# Reshaping a nanobody against an Entamoeba RWD domain-containing protein

The nanobody covers a surface of the target, an RWD domain-containing protein from Entamoeba, where a helix lies beside a strand and a strongly acidic loop. The helical face is largely nonpolar at one end and more polar at the other.

Target sequence: MSVKKPRFAVLLEDCENGQHGNLTFVSYFLQNEDDTSLSNWNGEFLFKDGSSLSFTVKCPEQYPAEVPEVTFKKVPRCTSKIQFNRNTISPVCQICKDWLNIDYNKRNLDALFTLIHDNLK

Starting nanobody: QVQLVESGGGLVQAGGSLRLSCVVSGSTFGVLVMGWYRQAPGKQRELVAAIYSDDRTDYVDSVKGRFTISKDNAKKTVYLQMNSLKPEDTADYFCNLFLRRSLNHFVWGQGTQVTVSS

Structure prediction before any mutation:
């Protein structure tokens, strides 16, 4: 097993991935471009009908050992694998457990948004 | 257009020291993070150290206490002081800027080779 990436390395990778736009169904970027914590993000899921769904992300101090907090502007239609506390994805839902089962060094925002996207209706 | 040129690499005996420099040409307005990465043959590029616009620094565990990242804003230069070098530090070293105001938010240099002999 390779050495676990430290939090700051994963967040810098997230910055690079968000910039490159590797995922066609989501766009995400830092809320404040001067925020050196790299921890607070805005994003949008992009749907084929041209609609979008806005959300925010807060990466906790223990990221990626703990799942990021994802809060939607409006609660979307989704499978039972996603559960909400108000507008925030519950950290105990199945997609959060699935994300935590990803190899530690492959846990990132792209992986989380892929799991979320696969469960949006 | 922002460009990065690394220098200071070379061949050094284990236990020795090298100082890498990364000179930035073009505007450095909006730089949030400056970093050093390395890539050994057949391996993925990995982060080594980062320095932020607020002068905080971060290091991966394998280099903590041996490497120091610093910057000189007047010279538009980022440094990596590498002490107590080990054969495992052998790699191409790349500097990188994260620019929040540019269409290309991440800018990479072409690298400088460091070889540590046992």
């Amino acid at each position: 097993m390779s050495v676990k990436k430290p939090r700051f390395a994963v967040l810098l990778e997230d910055c690079e991935n968000g910039q490159h736009g590797n995922l066609t169904f989501v766009s995400y970027f830092l809320q404040n471009e001067d925020d050196t914590s790299l921890s607070n993000w805005n994003g949008e899921f992009l749907f084929k009908d041209g609609s979008s769904l806005s959300f925010t992300v807060k990466c906790p101090e223990q990221y990626p050992a703990e799942v990021p907090e994802v809060t939607f502007k409006k609660v979307p239609r989704c499978t039972s694998k996603i559960q909400f506390n108000r507008n925030t994805i519950s950290p105990v839902c199945q997609i959060c457990k699935d994300w935590l089962n990803i190899d530690y060094n492959k846990r990132n925002l792209d992986a989380l948004f892929t799991l979320i996207h696969d469960n949006l209706k | 257009q922002v460009q990065l040129v690394e220098s200071g690499g070379g061949l050094v005996q284990a236990g020795g020291s090298l100082r890498l420099s990364c000179v930035v040409s073009g505007s450095t307005f909006g730089v949030l993070v400056m970093g050093w990465y390395r890539q050994a043959p057949g391996k993925q590029r990995e982060l080594v150290a980062a320095i932020y616009s607020d002068d905080r620094t971060d290091y991966v565990d394998s280099v903590k206490g041996r490497f120091t990242i610093s910057k000189d804003n007047a010279k538009k230069t980022v440094y990596l002081q590498m002490n107590s070098l080990k054969p495992e530090d052998t790699a191409d070293y790349f500097c990188n800027l994260f620019l929040r105001r540019s269409l290309n938010h991440f800018v990479w240099g072409q690298g400088t080779q460091v070889t540590v002999s046992s």

Residues are numbered sequentially along each chain, not by an antibody numbering scheme. The target's helix presents Phe8, Ala9, Leu12, Cys15, Glu16 and Gln19. Its strand carries Phe29 and Leu30, and its loop runs from Asn32 to Leu38, including Glu33, Asp34, Asp35 and Thr36.

In the starting design, binder Val33, Leu47, Ala50 and Asp58 cover the nonpolar end of the helix, while Phe98, His105 and Phe106 in CDR3 cover the other end. The acidic loop meets binder Leu32 in CDR1, Tyr52, Asp54 and Arg56 in CDR2, and Arg100 in CDR3.

All structures and binding outcomes here are computed predictions, with no affinity measurements behind them. Each mutant is made from, and compared with, the current lead, which is initially the starting design.

## L32F+Y52W

Enlarging Leu32 in CDR1 to phenylalanine and Tyr52 in CDR2 to tryptophan greatly reduces predicted binding. In the lead, both residues rest against target Thr36, and the leucine also meets target Asp34. The model cannot place the mutant reliably, so its contacts cannot be interpreted. Crowding at the loop is plausible, but neither substitution can be blamed alone. The starting design remains the lead.

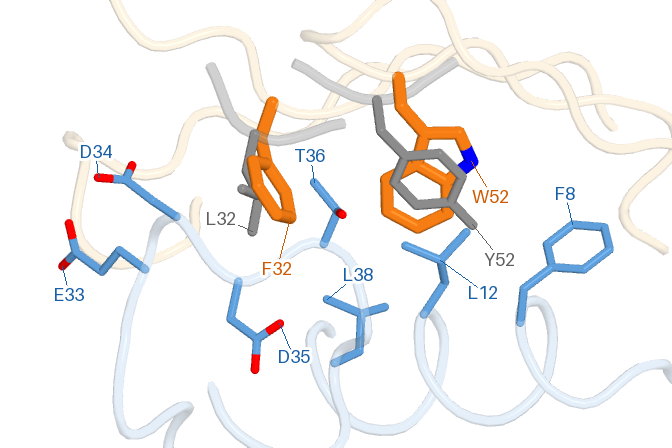
L32F+Y52W near target Phe8, Asp34 and Thr36, with old side chains in gray, new ones in orange and target residues in blue. Here and below, any dashes link polar atoms that lie close in one sampled model; some don't hold up in repeat predictions, and the text doesn't count them.

## G30N+H105Y

With asparagine replacing Gly30 in CDR1 and tyrosine replacing His105 in CDR3, predicted affinity is higher. Position 30 makes no lasting contact before or after. His105 lies against target Gln19 and hydrogen-bonds to it, whereas Tyr105 keeps only the packing. Elsewhere, binder Arg101 settles against target Glu33 and forms a hydrogen bond to it through its backbone. The benefit may therefore come from an adjustment of CDR3, although the two substitutions are not separated. Both are carried forward.

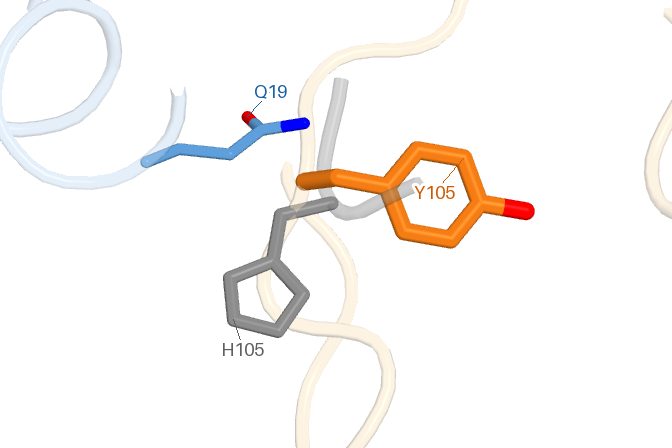
H105Y beside target Gln19.

## F98L+L103P

This mutant changes Phe98 to leucine and Leu103 to proline, both in CDR3, and is more likely to bind, by the model. The smaller Leu98 preserves the nonpolar contact with target Cys15. Pro103 sits against target Phe29 on the strand, where the former leucine had no stable partner.

New hydrogen bonds join the backbone of binder Ser102 to target Glu33, binder Asn104 to that glutamate's backbone, and binder Trp108 to target Glu16. In exchange, binder Arg101 loses its hold on target Glu33, and binder Ala50 leaves target Phe8. Proline restricts the backbone and packs well against aromatic rings, so it may favor a CDR3 shape suited to this surface, though Leu98 could also contribute. The mutant becomes the current lead.

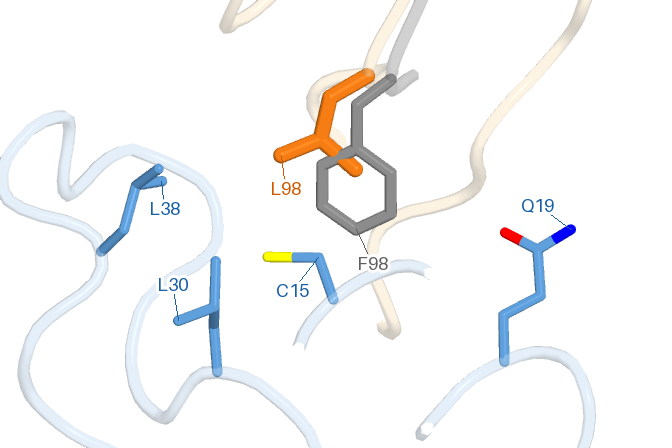
F98L among target Cys15, Gln19, Leu30 and Leu38.

## L32H+N104Y

Histidine at binder position 32, combined with tyrosine at 104, gives much lower predicted affinity. In the lead, Leu32 spans target Asp34, Asp35 and Thr36, but the more polar histidine finds no steady contact. Tyr104 gives up the asparagine's hydrogen bond to the backbone of target Glu33 and only grazes target Gln19. Binder Asp54 and Leu98 also lose packing. Loosening the acidic loop from both CDR1 and CDR3 probably explains the decline, and neither substitution is kept.

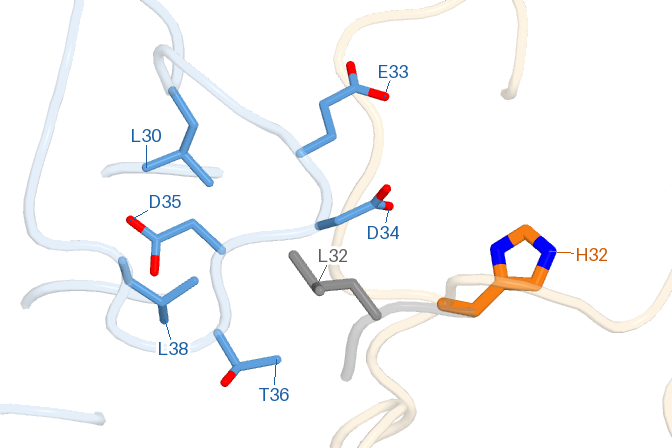
L32H beside target Leu30, Leu38 and the loop from Glu33 to Thr36.

## R100M+F106D

Predicted binding is reduced when Arg100 becomes methionine and Phe106 becomes aspartate in CDR3. Arg100 forms a salt bridge with target Asp34, while the neutral methionine lies against target Cys15 and Leu30 instead. Phe106 covers target Leu12 and Glu16 and makes a backbone hydrogen bond to target Gln19, but Asp106 merely brushes target His20.

Some contacts form elsewhere, yet binder residues 102 to 104 lose their links to target Phe29 and Glu33. Removing a positive charge and adding a negative one is probably a poor match for this acidic site. The current lead stands.

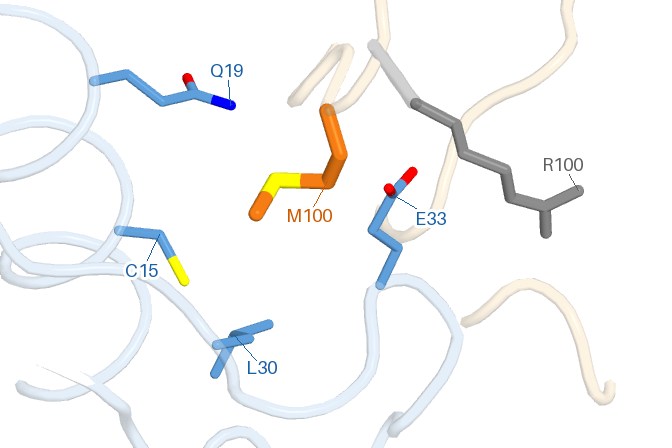
R100M near target Cys15, Gln19, Leu30 and Glu33, with the old binder laid onto the new pose.

## Y52F+N104L

The mutant with phenylalanine for Tyr52 and leucine for Asn104 is far inferior by the score. Phe52 stays on target Thr36 and reaches target Leu38. Leu104 packs against target Leu30 and Glu33, but its hydrocarbon side chain cannot replace the amide's hydrogen bond. Binder Pro103 also leaves target Phe29, and binder Trp108 loses packing against target Glu16. The added nonpolar contacts apparently do not compensate, and the pair is discarded.

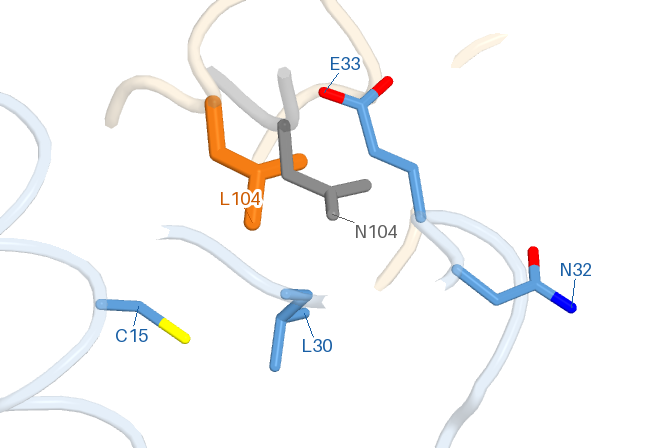
N104L with target Cys15, Leu30, Asn32 and Glu33.

## L32G+Y52W

Cutting Leu32 back to glycine while enlarging Tyr52 to tryptophan makes the nanobody much less likely to bind, by the model. As with L32F+Y52W, no dependable binding arrangement emerges. Tryptophan is common to both mutants and may fit poorly beside target Thr36, but both also remove the leucine that lies along the loop. The causes remain entangled, and the lead is retained.

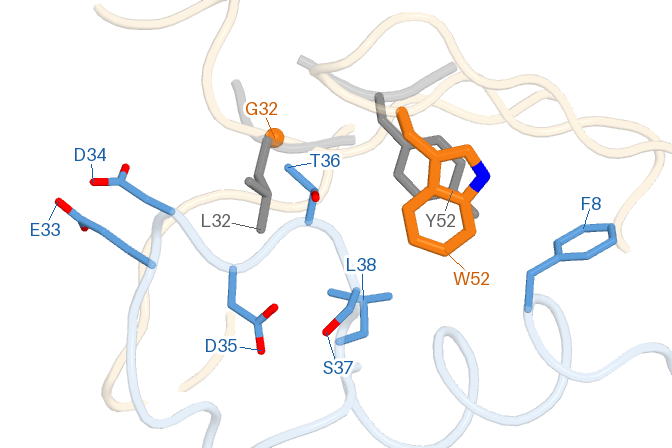
L32G+Y52W near target Phe8 and the loop from Glu33 to Leu38.

## Y52F

On its own, Y52F lowers predicted affinity. The ring still meets target Thr36 and adds target Leu38, and binder Ala50 regains target Phe8, so the contacts do not explain the loss. The missing hydroxyl may matter for solvation or for the shape of CDR2. Because the decline is smaller than for Y52F+N104L on the same lead, N104L appears to carry its own cost in that pair. Tyr52 stays.

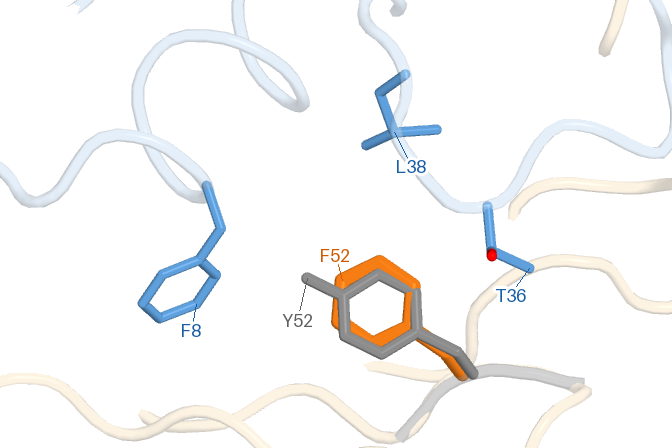
Y52F among target Phe8, Thr36 and Leu38.

## Y105F

Removing the hydroxyl from Tyr105 in CDR3 leaves predicted binding essentially unchanged. Either ring rests against target Gln19, which suggests that the hydroxyl contributes little here. The same chemical change can thus be costly at one position and neutral at another. The current lead keeps its tyrosine.

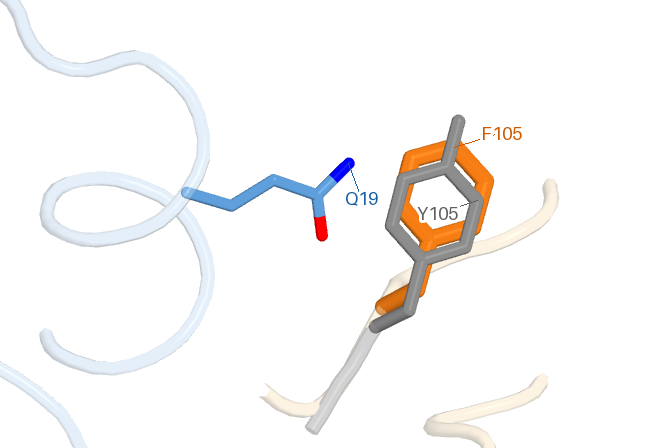
Y105F beside target Gln19.

## R101G

Replacing Arg101 in CDR3 with glycine improves predicted binding. The arginine makes only glancing contact with target Glu33, whereas the glycine backbone hydrogen-bonds to it. Binder Ser102 gives up its own backbone bond to that glutamate, and binder Ala50 returns to target Phe8. Binder Arg100 loses packing against target Asp34 but keeps the salt bridge.

A positive charge near an acidic loop is evidently not always useful. Glycine's conformational freedom may let the main chain approach the carboxylate more comfortably. This mutant becomes the current lead.

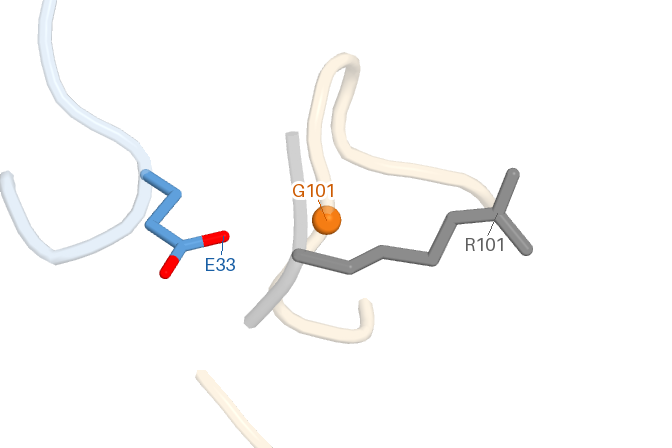
R101G beside target Glu33.

## R100F+G101Y

With phenylalanine at binder position 100 and tyrosine at 101, the mutant is inferior by the score. Phe100 lies along the target from Leu30 to Glu33 but cannot form the salt bridge to target Asp34. Tyr101 loses the glycine's hydrogen bond and has no consistent partner. Binder Leu32 also shifts from target Asp34 and Asp35 toward target Leu38. Broader packing seems a poor exchange for these polar interactions, and the lead is unchanged.

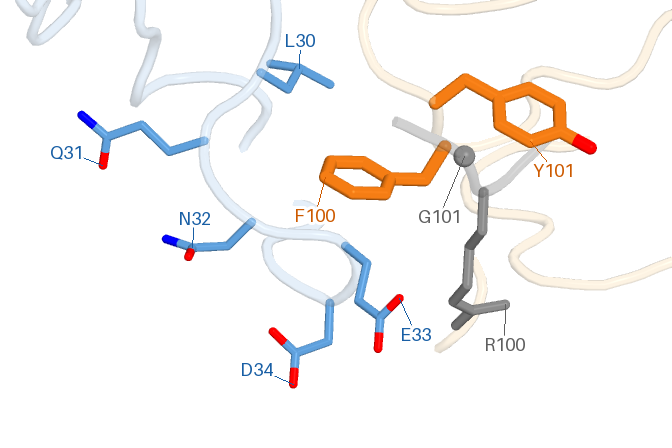
R100F+G101Y along the target segment from Leu30 to Asp34.

## L32S+G101R

Predicted affinity is far lower when Leu32 becomes serine and position 101 reverts to arginine. Ser32 hydrogen-bonds to the backbone of target Glu33 but abandons the leucine's packing along the loop. Arg101 again hardly reaches that glutamate, binder Asn104 loses it, and binder Pro103 leaves target Phe29. The reversion undoes an earlier gain, and the small polar serine probably adds to the cost. Neither is adopted.

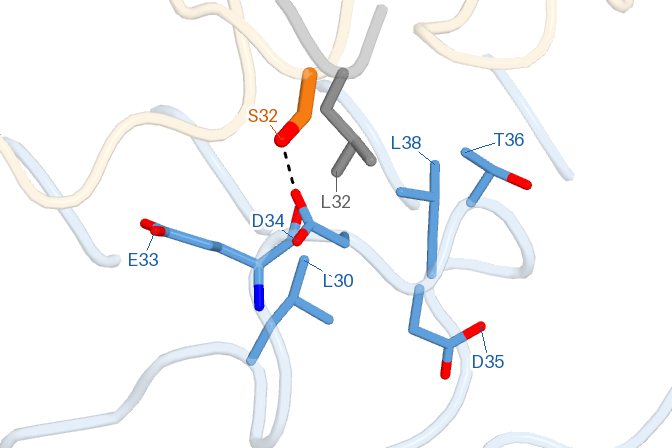
L32S near target Glu33, Asp34, Asp35 and Thr36.

## L32K

The single substitution of lysine for Leu32 sharply reduces predicted binding. Locally, the chemistry looks attractive: Lys32 forms a salt bridge with target Asp34 and a hydrogen bond to the backbone of target Glu33. However, the leucine's packing from target Asp34 to Thr36 disappears, binder Asn104 loses target Glu33, and binder Pro103 loses target Phe29.

The same CDR3 losses accompany Ser32, suggesting that a hydrogen-bond donor here can compete with Asn104 for the target backbone. A new interaction must be weighed against those it displaces. Leu32 is retained.

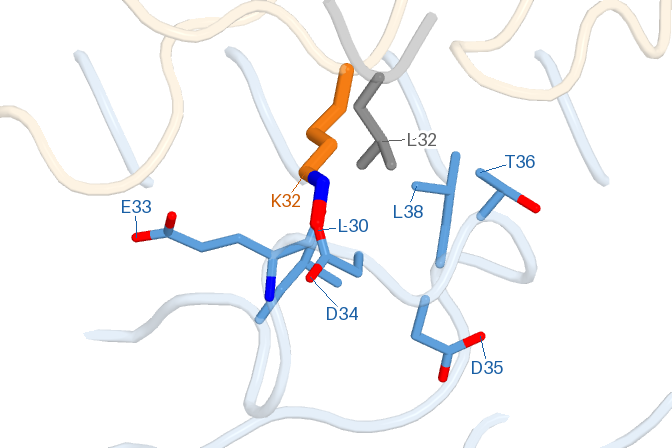
L32K with target Leu30, Leu38 and the loop from Glu33 to Thr36.

## Y59F+S102H

A mutant with phenylalanine for Tyr59 in CDR2 and histidine for Ser102 in CDR3 is about as likely to bind as the lead, by the model. Either ring at position 59 only skims target Phe8. His102 contacts target Glu33 more fully than serine does, without evident benefit. Both positions appear peripheral, and the substitutions are not carried forward.

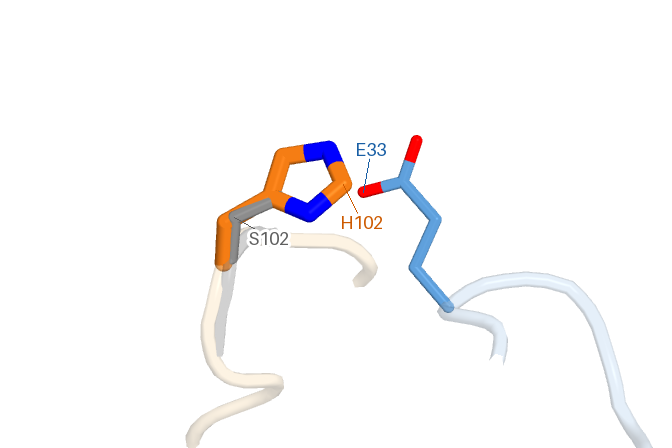
S102H beside target Glu33.

## R56Y+G101L

Changing Arg56 in CDR2 to tyrosine and Gly101 to leucine gives a markedly inferior design by the score. Arg56 hydrogen-bonds to the backbone of target Thr36, whereas Tyr56 makes no persistent contact. Leu101 loses the backbone bond to target Glu33, although binder Ser102 gains a hydrogen bond there. Each substitution removes a link to the acidic loop, so either or both may be responsible. The current lead stands.

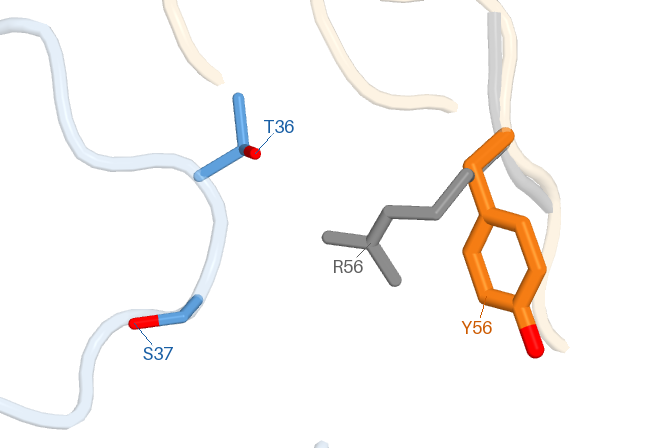
R56Y near target Thr36 and Ser37.

## D58N+N104H

Asparagine for Asp58 in CDR2, together with histidine for Asn104, strongly reduces predicted binding. Asn58 remains against target Phe8, although binder Ala50 loses that contact. His104 packs against target Leu30 and Glu33 without making the asparagine's hydrogen bond to the backbone. That loss echoes the tyrosine and leucine variants at 104, but a cost from neutralizing Asp58 cannot be excluded. Neither substitution is kept.

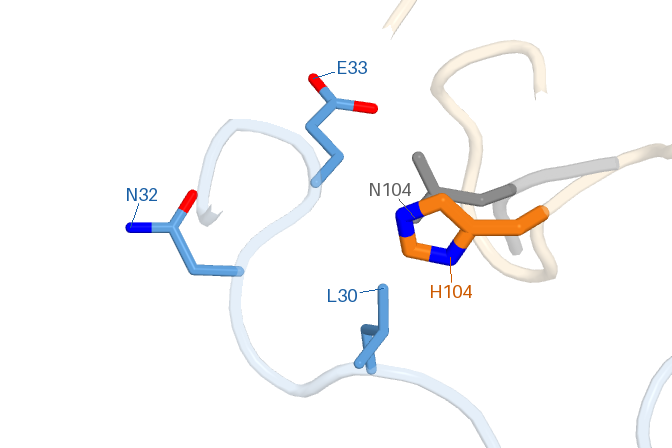
N104H among target Leu30, Asn32 and Glu33.

## G30N+F98L+R101G+L103P+H105Y

The best design overall is the lead obtained with R101G, which also carries G30N+H105Y and F98L+L103P. Its predicted binding is greatly improved over the start, and its interface is modelled with confidence.

Final nanobody: QVQLVESGGGLVQAGGSLRLSCVVSGSTFNVLVMGWYRQAPGKQRELVAAIYSDDRTDYVDSVKGRFTISKDNAKKTVYLQMNSLKPEDTADYFCNLLLRGSPNYFVWGQGTQVTVSS

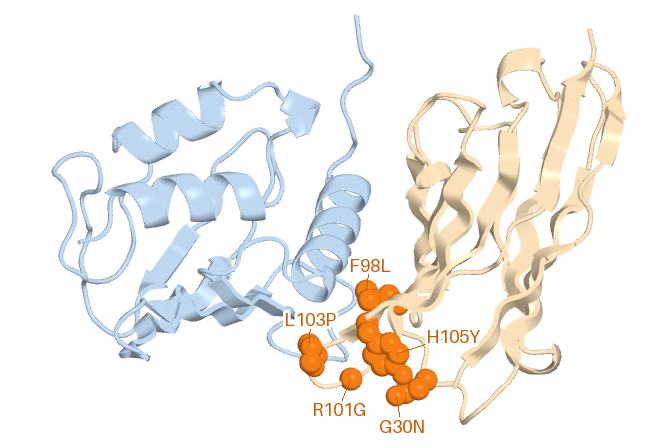
The whole final complex, with the target in pale blue, the binder in pale orange and side chains that differ from the start as orange spheres.

## What the predictions favor at this surface

Along the target's helix, the predictions favor mostly nonpolar cover. Binder Val33, Leu47 and Ala50 cover the patch around target Phe8 and Leu12, although these positions are not varied, and binder Leu98 and Phe106 meet target Cys15. Tyrosine and phenylalanine serve about equally at binder position 105. On the strand, target Phe29 is paired with binder Pro103.

At the acidic loop, the favored binder has Leu32 and Tyr52 for packing, Arg100 for a salt bridge to target Asp34, and well-placed hydrogen bonds. These run from binder Asp54 and Arg56 to target Thr36, and from the Gly101 backbone and Asn104 amide to target Glu33. Single substitutions support the choices at 32, 52 and 101, whereas the evidence at 56, 100, 104 and 106 comes from paired changes.

The predictions disfavor every tested replacement of Leu32 or Asn104, loss of the Tyr52 hydroxyl, bulky residues at 101, and the pairs that remove Arg56 or Arg100 or put aspartate at 106. Extra charge or packing is not expected to help when it displaces the binder's existing hydrogen bonds to the acidic loop.